Mutations in a minibinder against a fungal lysozyme-like protein

The target is a lysozyme-like domain-containing protein from leotiomyceta.

Target sequence: MQTHLTALLFLLPLLSNALPAQNSSPNPNLQTRAQKETQLTPKQIETIAPKSKSCESASSKDECATAAQAAPAISASFDKYKVHSRAEQAAVIGLMAFESEEFQYNRNHSPGVPGKGTRNMQSPTYNQKYASSLPDIADAAEQASSDADKVLDLLVDKTEYDFGSGAWFLTTQCGDDVRKQLQSGSEKGWKAYIRDCVGTEANRERRGYWERAVDALG

Starting binder sequence: FYRFRFSSPDELRQTIEELIEVLRRFGDSPQAPTVVEQLQAILEELGDQISAELQRRIRDVLARFA

Co-folded model of the target and the binder:
Amino acid sequence: MQTHLTALLFLLPLLSNALPAQNSSPNPNLQTRAQKETQLTPKQIETIAPKSKSCESASSKDECATAAQAAPAISASFDKYKVHSRAEQAAVIGLMAFESEEFQYNRNHSPGVPGKGTRNMQSPTYNQKYASSLPDIADAAEQASSDADKVLDLLVDKTEYDFGSGAWFLTTQCGDDVRKQLQSGSEKGWKAYIRDCVGTEANRERRGYWERAVDALG
Amino acid sequence: FYRFRFSSPDELRQTIEELIEVLRRFGDSPQAPTVVEQLQAILEELGDQISAELQRRIRDVLARFA
């Protein structure tokens, strides 16, 4: 049975292309600048995470990503989730470098929490939510929902998903107040991100990765 | 050979909390018996490094799988 025309009209005119988002398409110069500003280089990633220069010494070669692999994947995640602030980008990269042991792993190994993984070592509960947000795997994630490792398999099987969870977490799970503080670029803002959003200690090792990321991103 | 490798007390606490949450949310999963064994081993091998409150939380969740 078709919904009433008024109900369809509310849905259709709101999605009608009378104006494509009021023709809010970015200025060509702004769009070019935004794309250029999100293009990370392998050298920037190597500076933050020196072990990512090579996977030759990695204990788990199938989990390891080089800086050459990480840079475009992280850049794509910032475009996808609209992480355009350098301060936010530095915080996310620093977190991932710490959690993944400089991109050597994408699964938790000591002791190996089932379903904990991706480059920010996202918890199994958040990985279920993250996988459910991804149209191409949402149905498979629902079918696997009783098996945290199968959900993680869906995520780490695609480089886009494996490197996308950090930006997804920042933009969907951190409150606006935390994000605004983080965007200031201050240490206080970084601590708010780590403590009040990520939910862990802002220790010396995490700070080291963050500081290198700030420096590398300039 | 190290079964448990933690870089800080915060990492140990977070791992325990995540394992408890796996049993609470995914208790019927094929991994649940493994998680039960991991929590039991953590209590036995690292119990002196864990607060009494957190040890009680481990025992409480394990009792549901006894």
């Amino acid at each position: 049975m078709q919904t009433h025309l008024t109900a369809l009209l509310f849905l259709l005119p709101l999605l009608s292309n009378a104006l494509p988002a009021q023709n809010s398409s970015p200025n060509p110069n702004l769009q070019t600048r935004a794309q250029k500003e999100t293009q990370l280089t392998p050298k920037q990633i190597e500076t933050i995470a020196p072990k990512s220069k090579s996977c030759e010494s990695a204990s788990s070669k199938d989990e390891c990503a080089t800086a050459a692999q990480a840079a475009p994947a992280i850049s794509a995640s910032f475009d996808k989730y609209k992480v355009h602030s350098r301060a936010e980008q530095a915080a996310v990269i620093g977190l991932m470098a710490f959690e993944s042991e400089e991109f050597q792993y994408n699964r938790n190994h000591s002791p190996g929490v089932p379903g904990k993984g991706t480059r920010n070592m996202q918890s199994p509960t958040y990985n279920q939510k993250y996988a459910s947000s991804l149209p191409d795997i949402a149905d498979a994630a629902e079918q696997a929902s009783s098996d945290a490792d199968k959900v993680l398999d869906l995520l780490v099987d695609k480089t886009e998903y494996d490197f996308g969870s950090g930006a997804w977490f920042l933009t969907t799970q951190c409150g606006d107040d935390v994000r605004k503080q983080l965007q200031s670029g201050s240490e206080k803002g970084w601590k708010a991100y780590i403590r009040d959003c990520v939910g862990t200690e802002a220790n010396r090792e995490r700070r080291g990765y963050w500081e290198r990321a700030v420096d590398a991103l300039g | 050979f190290y079964r448990f490798r933690f870089s800080s007390p915060d990492e140990l606490r977070q791992t325990i909390e995540e394992l408890i949450e796996v049993l609470r949310r995914f208790g019927d999963s094929p991994q649940a018996p493994t998680v039960v064994e991991q929590l039991q081993a953590i209590l036995e091998e690292l119990g002196d490094q864990i607060s009494a409150e957190l040890q009680r939380r481990i025992r409480d969740v394990l009792a549901r799988f006894a």

All structures and binding effects here are computed rather than measured.

1. Is binding to the target preserved, improved, or reduced following E17K? Prediction: Preserved, at about the level of the template, meaning the best design so far (here, the starting binder). Neither Glu17 nor Lys17, in the binder's first helix, makes a steady target contact, which probably explains why reversing the charge matters little. The mutation is not kept.

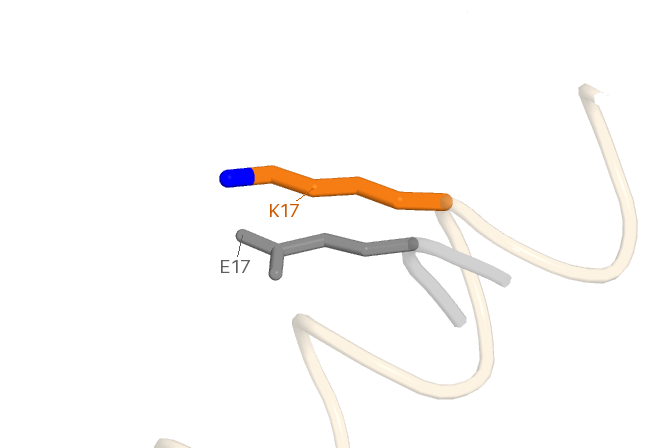
E17K, with the old side chain in gray and the new in orange; target residues, blue in other close-ups, are too distant to appear. Here and below, any dashes link polar atoms that lie close in one sampled model; some don't hold up in repeat predictions, and the text doesn't count them.

2. Does R5Q/Q31F make this a weaker binder? Prediction: Yes, much weaker. The binder's loop residue Arg5 only grazes the target, but Gln31 in helix 2 lies against target Pro114 and Asp149 and hydrogen-bonds to Asp147. A phenylalanine side chain cannot make that bond, a plausible cost, though the mutant cannot be placed reliably enough to check. The template stands.

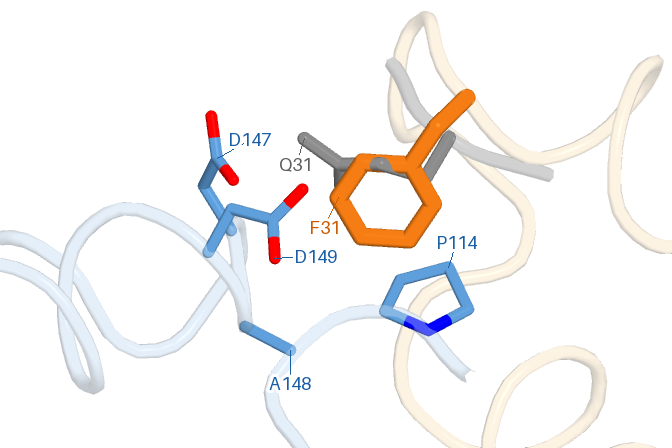
Q31F beside target Pro114, Asp147, Ala148 and Asp149.

3. Does T15I make the binder stick better? Prediction: No, it makes binding worse. In helix 1, Ile15 rests on target Pro111 just as Thr15 does. Binder Phe6 loses its packing on that proline, while binder Glu11 gains a salt bridge to target Arg206. The larger isoleucine may crowd its neighbors around the proline, and Thr15 stays.

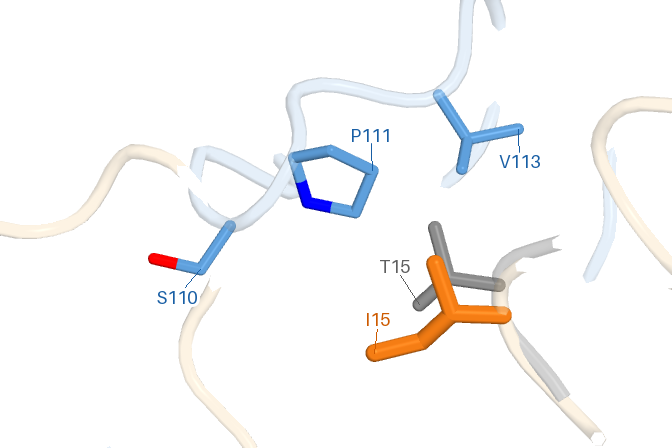
T15I with target Ser110, Pro111 and Val113.

4. Is D10R/T15I/S29Y/Q38V something I'd regret ordering? Prediction: Probably; binding gets worse. In the template, Asp10 hydrogen-bonds to target Thr200 and the Glu201 backbone, and binder Gln38 bonds to the backbone of target Pro111 and Gly112. Valine has no polar side chain to replace the glutamine's, arginine reverses the aspartate's charge, and T15I is already unfavorable alone. With no dependable model of the complex, the blame cannot be divided, and the set is dropped.

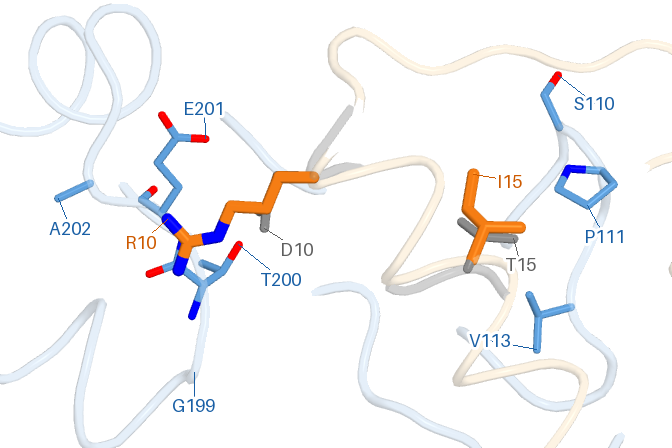
D10R and T15I overlaid on the template's pose, near target Ser110, Pro111, Val113, Thr200 and Glu201.

5. How, does E18K/Q31M change binding? Prediction: It erodes binding severely. The binder's Glu18, in helix 1, forms a salt bridge with target Lys116, so a lysine there would presumably be repelled. Met31 also lacks the amide that bonds to target Asp147. Either could matter, but the mutant's placement is uncertain, and neither is kept.

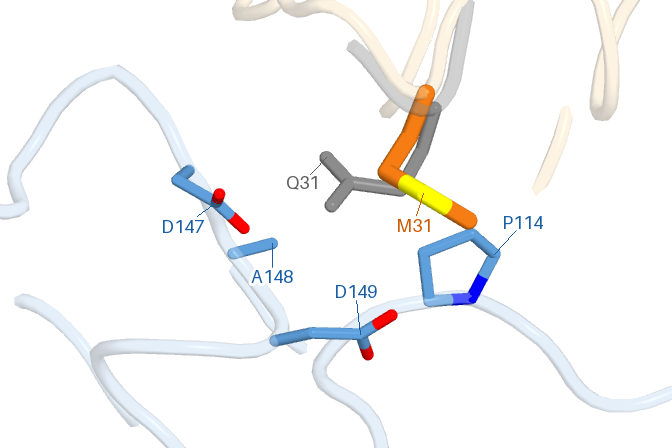
Q31M overlaid on the template's pose, with target Pro114, Asp147, Ala148 and Asp149.

6. Is binding preserved, improved, or reduced following R5M/L19I? Prediction: Reduced. Binder Arg5 is marginal to the interface, whereas Leu19 in helix 1 sits against target Val113. Isoleucine branches closer to the backbone and may fit that spot less well, although no trustworthy pose confirms this. The template is unchanged.

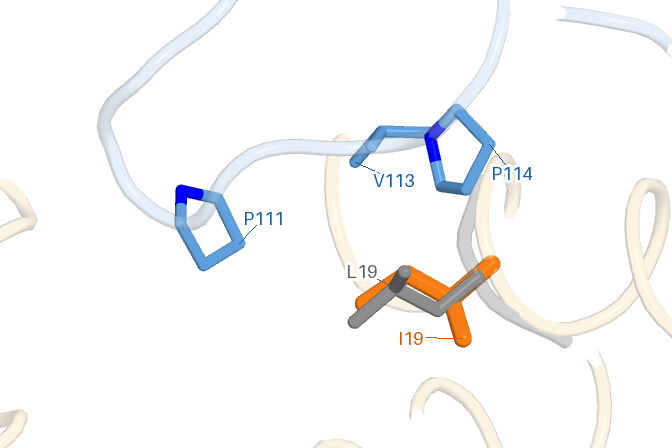
L19I near target Pro111, Val113 and Pro114.

7. Might F6W/T15M/P30H/Q38M weaken the binder? Prediction: Yes, it is weaker. The template's Phe6, Thr15 and Gln38 all meet target Pro111, and its loop residue Pro30 leans on target Asp147. Reshaping so much around one proline may spoil the fit, but the mutant's own contacts cannot be read with confidence. It is set aside.

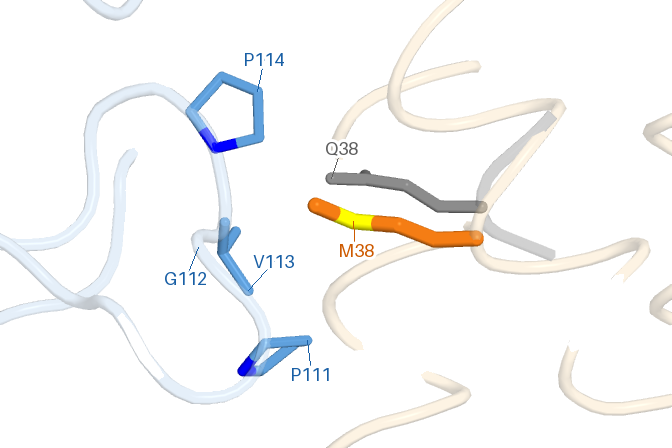
Q38M beside target Pro111, Gly112, Val113 and Pro114.

8. Would F6I/Q14H/E21D/V22S help the binder stick? Prediction: No, binding is worse. Binder Ile6 only brushes target Pro111, where the phenylalanine ring packs, and binder Gln31 loses its hydrogen bond to target Asp147. Helix 1 positions 14, 21 and 22 touch the target lightly before and after. The losses seem to outweigh new packing between binder Glu18 and target Val113, so the template remains.

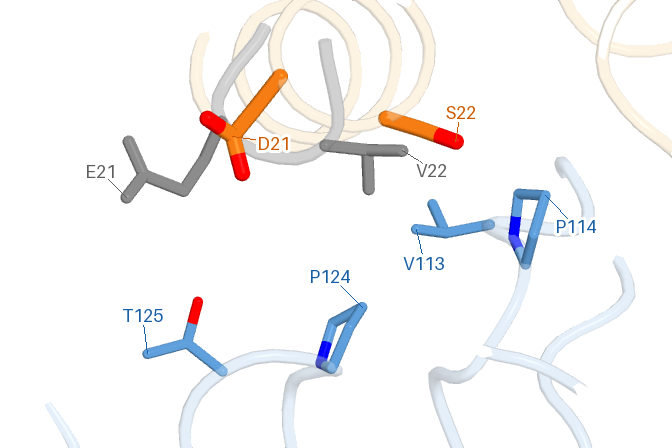
V22S and E21D with target Val113, Pro114, Pro124 and Thr125.

9. Would I regret ordering R3H/L19R? Prediction: Probably; binding gets far worse. The binder's loop residue Arg3 hardly reaches the target, but L19R puts a long, charged side chain where leucine meets the nonpolar target Val113. That mismatch is the likelier cause, though no convincing bound arrangement emerges. Both mutations are discarded.

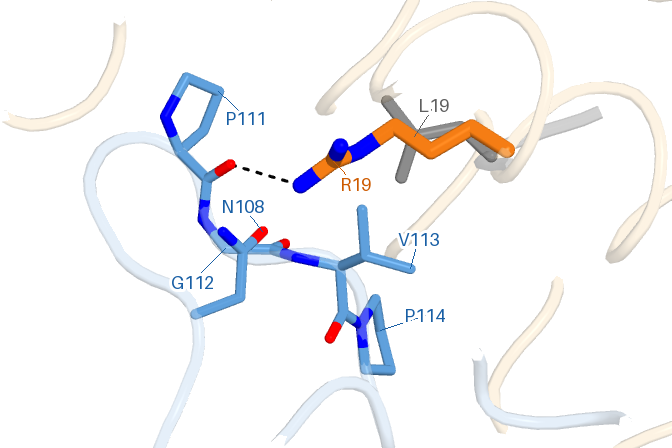
L19R among target Asn108, Pro111, Gly112, Val113 and Pro114.

10. Briefly, what does V22F do to binding? Prediction: It boosts binding greatly. Val22 in helix 1 only skims target Val113, Pro114 and Pro124, while Phe22 packs against Pro114 and Ala148. The ring appears to fill a nonpolar space that valine is too short to occupy. Binder Phe26 also gains packing on target Pro124 and Gln128, and binder Arg5 makes a backbone hydrogen bond with target Ser110, although binder Gln38 loses its bond to target Pro111. This mutant becomes the template.

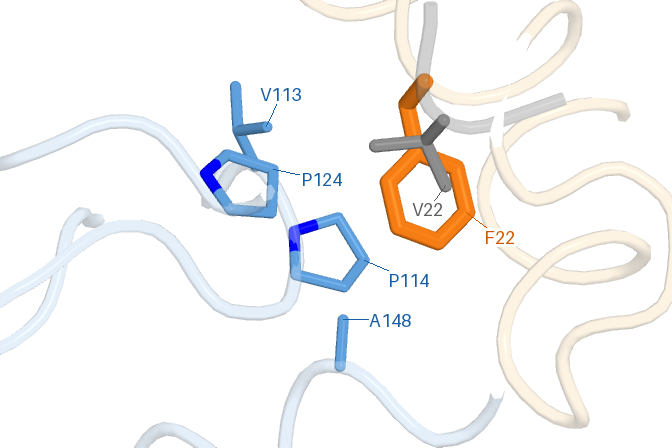
V22F with target Val113, Pro114, Pro124 and Ala148.

11. Is binding preserved, improved, or reduced following F6Q/V35I? Prediction: Sharply reduced. Binder Gln6 gives up the ring's contact with target Pro111, while Ile35 in helix 2 still meets target Pro114 as valine does. The binder shifts, and its Leu19 and Phe22 lose their packing on target Val113 and Ala148, respectively. Either the missing ring or the added bulk could drive that shift; neither is retained.

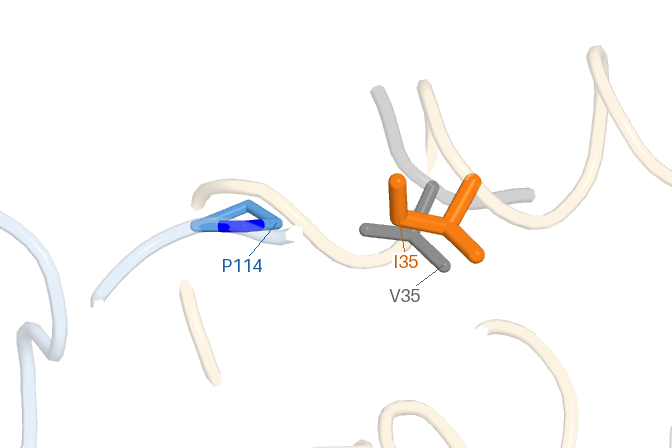
V35I next to target Pro114.

12. Does Y2F/Q14R make for a weaker binder? Prediction: Yes, a weaker one. Binder Gln14 hydrogen-bonds to target Thr200. Arg14 instead packs there and forms a salt bridge with target Glu99, but it also approaches the target's positive Lys116 and Arg206, and repulsion may outweigh the gain. Binder position 2 loses a faint contact with target Ser110, and binder Arg5 loses its backbone bond to that serine. The template holds.

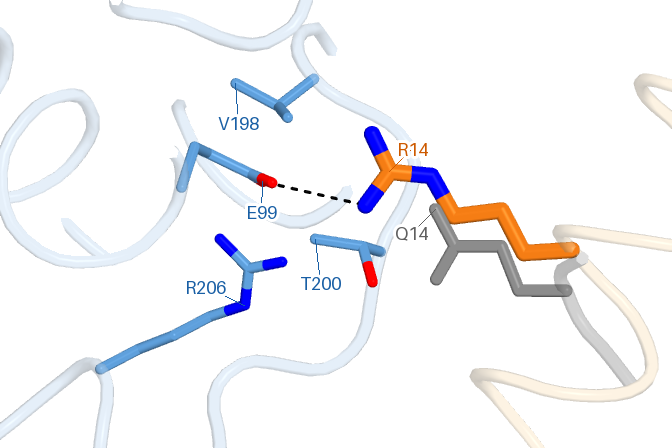
Q14R with target Glu99, Val198, Thr200 and Arg206.

13. Does the binder stick better with L19I/V35T? Prediction: No, it sticks less well. The binder's Leu19 and Val35 pack on target Val113 and Pro114, respectively, and their replacements barely reach those partners. The backbone bond from binder Arg5 to target Ser110 also goes. Looser nonpolar packing on this target loop is a reasonable explanation, and the pair is dropped.

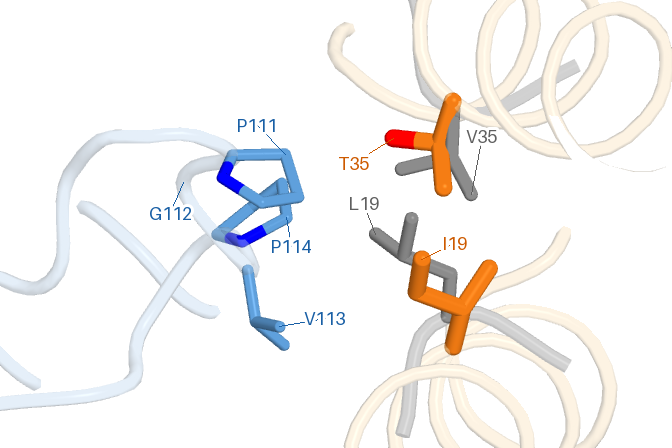
L19I and V35T along target Pro111, Gly112, Val113 and Pro114.

14. Is S29G/Q38M an order I'd regret, binding-wise? Prediction: No, it improves binding. In the binder's loop, Gly29 gives up serine's hydrogen bond to the target Ser146 backbone. In helix 2, Met38 lies on target Gly112, whereas Gln38 lies on Pro111. Binder Ser8 and Gln14 gain hydrogen bonds to target Glu201 and the Gly199 backbone, while binder Phe6 and Phe26 lose some packing. These mixed changes do not clearly explain the gain. Both mutations join the template.

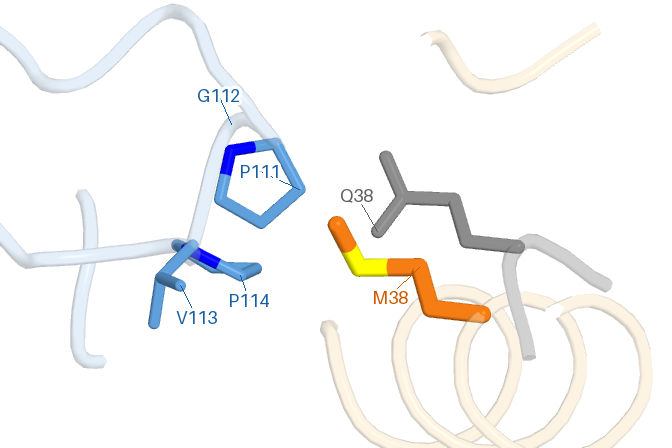
Q38M with target Pro111, Gly112, Val113 and Pro114.

15. In short, how does Y2F/R3N/R25A/V61A change binding? Prediction: It boosts binding. In the binder's opening loop, Asn3 makes a backbone hydrogen bond to target Ser110 that Arg3 lacks, and Phe2 just reaches target Pro111. Binder Ala25 largely surrenders arginine's packing on target Thr125, and position 61 in helix 3 has no steady contact either way. Binder Glu11 gains a salt bridge to target Arg206, and binder Gln14 moves its hydrogen bonding from target Gly199 and Thr200 to the Val198 backbone. Shedding two arginines may suit a site bearing positive side chains, but no mutation is isolated. All four are carried forward.

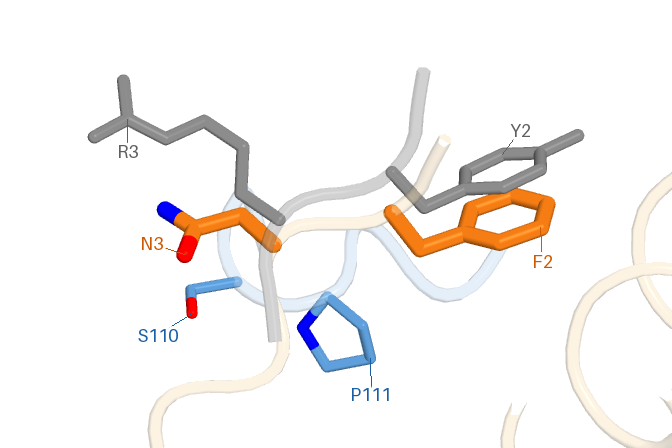
R3N and Y2F beside target Ser110 and Pro111.

16. Is binding preserved, improved, or reduced following E11M/E18N/P30E/V35H? Prediction: Greatly reduced. The binder loses the glutamates that pair with target Arg206 and Lys116. It also acquires a negative charge where its Pro30 meets target Asp147, and a polar ring where its Val35 meets target Pro114. Any of these could hurt, but the modelled complex is too uncertain to say which. None is kept.

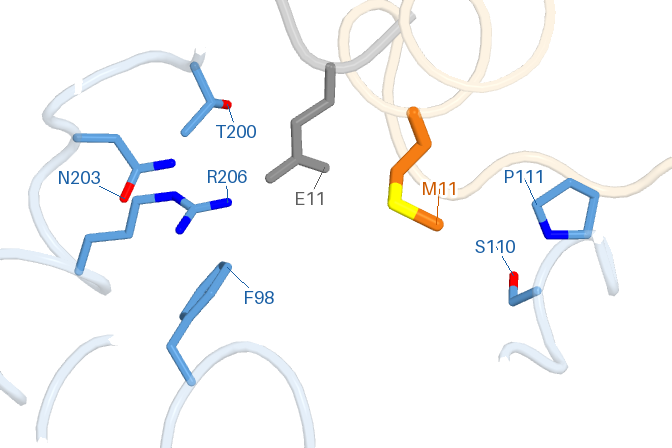
E11M with target Phe98, Ser110, Pro111, Thr200, Asn203 and Arg206.

17. Is the binder weaker with S8G/L19F/E21H/F26L? Prediction: Yes, far weaker. The template's Ser8 hydrogen-bonds to target Glu201, its Leu19 and Glu21 rest on target Val113 and Thr125, and its Phe26 spans target Pro124, Thr125, Ser145, Ser146 and Ala148. Glycine lacks the hydroxyl, Phe19 may be too bulky, and Leu26 probably covers less surface. Without a reliable pose these remain inferences, and the template stays.

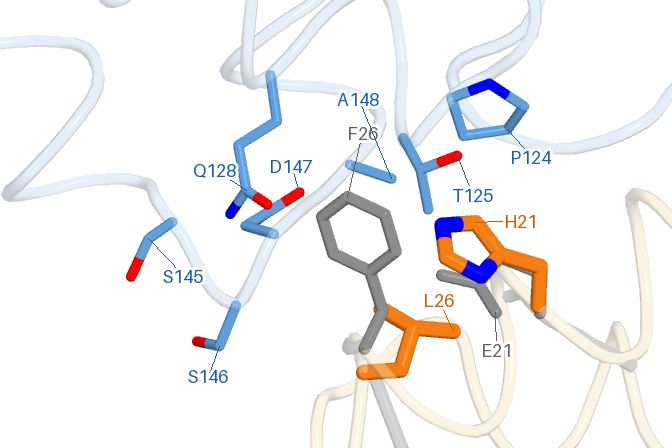
F26L and E21H overlaid on the template's pose, near target Pro124, Thr125, Gln128 and Ser145 through Ala148.

The best design overall is mutant 15, which carries Y2F/R3N/V22F/R25A/S29G/Q38M/V61A. It is predicted to bind far better than the starting binder, with a confidently modelled interface.

Final sequence: FFNFRFSSPDELRQTIEELIEFLRAFGDGPQAPTVVEMLQAILEELGDQISAELQRRIRDALARFA

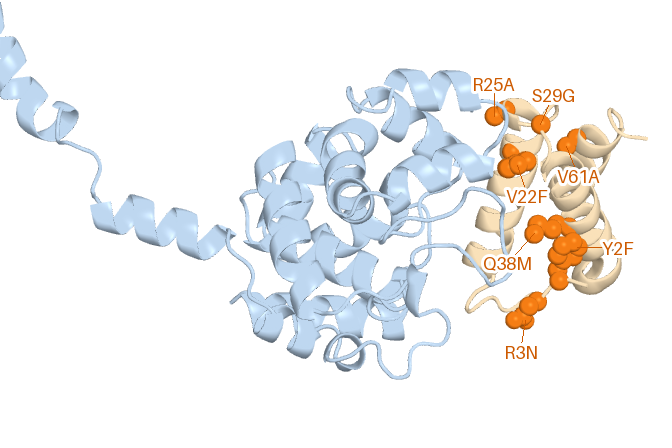
The final complex, with the target in pale blue, the binder in pale orange and side chains that differ from the start as orange spheres.

The predictions favor a binder that covers the target's Pro111 to Pro114 loop and the nearby Pro124 and Ala148 with closely fitting, mostly nonpolar side chains. The clearest preference is for phenylalanine at binder position 22, the only gain traced to a single mutation. Around it, the favored binder has aromatic Phe4 and Phe26, aliphatic Leu19 and Val35, flexible Met38, and threonine rather than isoleucine at 15. Its polar contacts include acidic Glu11 and Glu18 opposite target Arg206 and Lys116, a Ser8 hydroxyl for target Glu201, and Gln14 and Gln31 amides for the target's Val198 backbone and Asp147.

The predictions disfavor positive charge at binder positions 10, 14, 18 and 19, reshaping Leu19 or Val35, replacing Phe6 or Pro30, shrinking Phe26, and making Gln31 nonpolar. These cautions come from mutants with several changes, so each is less certain than the preferences at positions 15 and 22.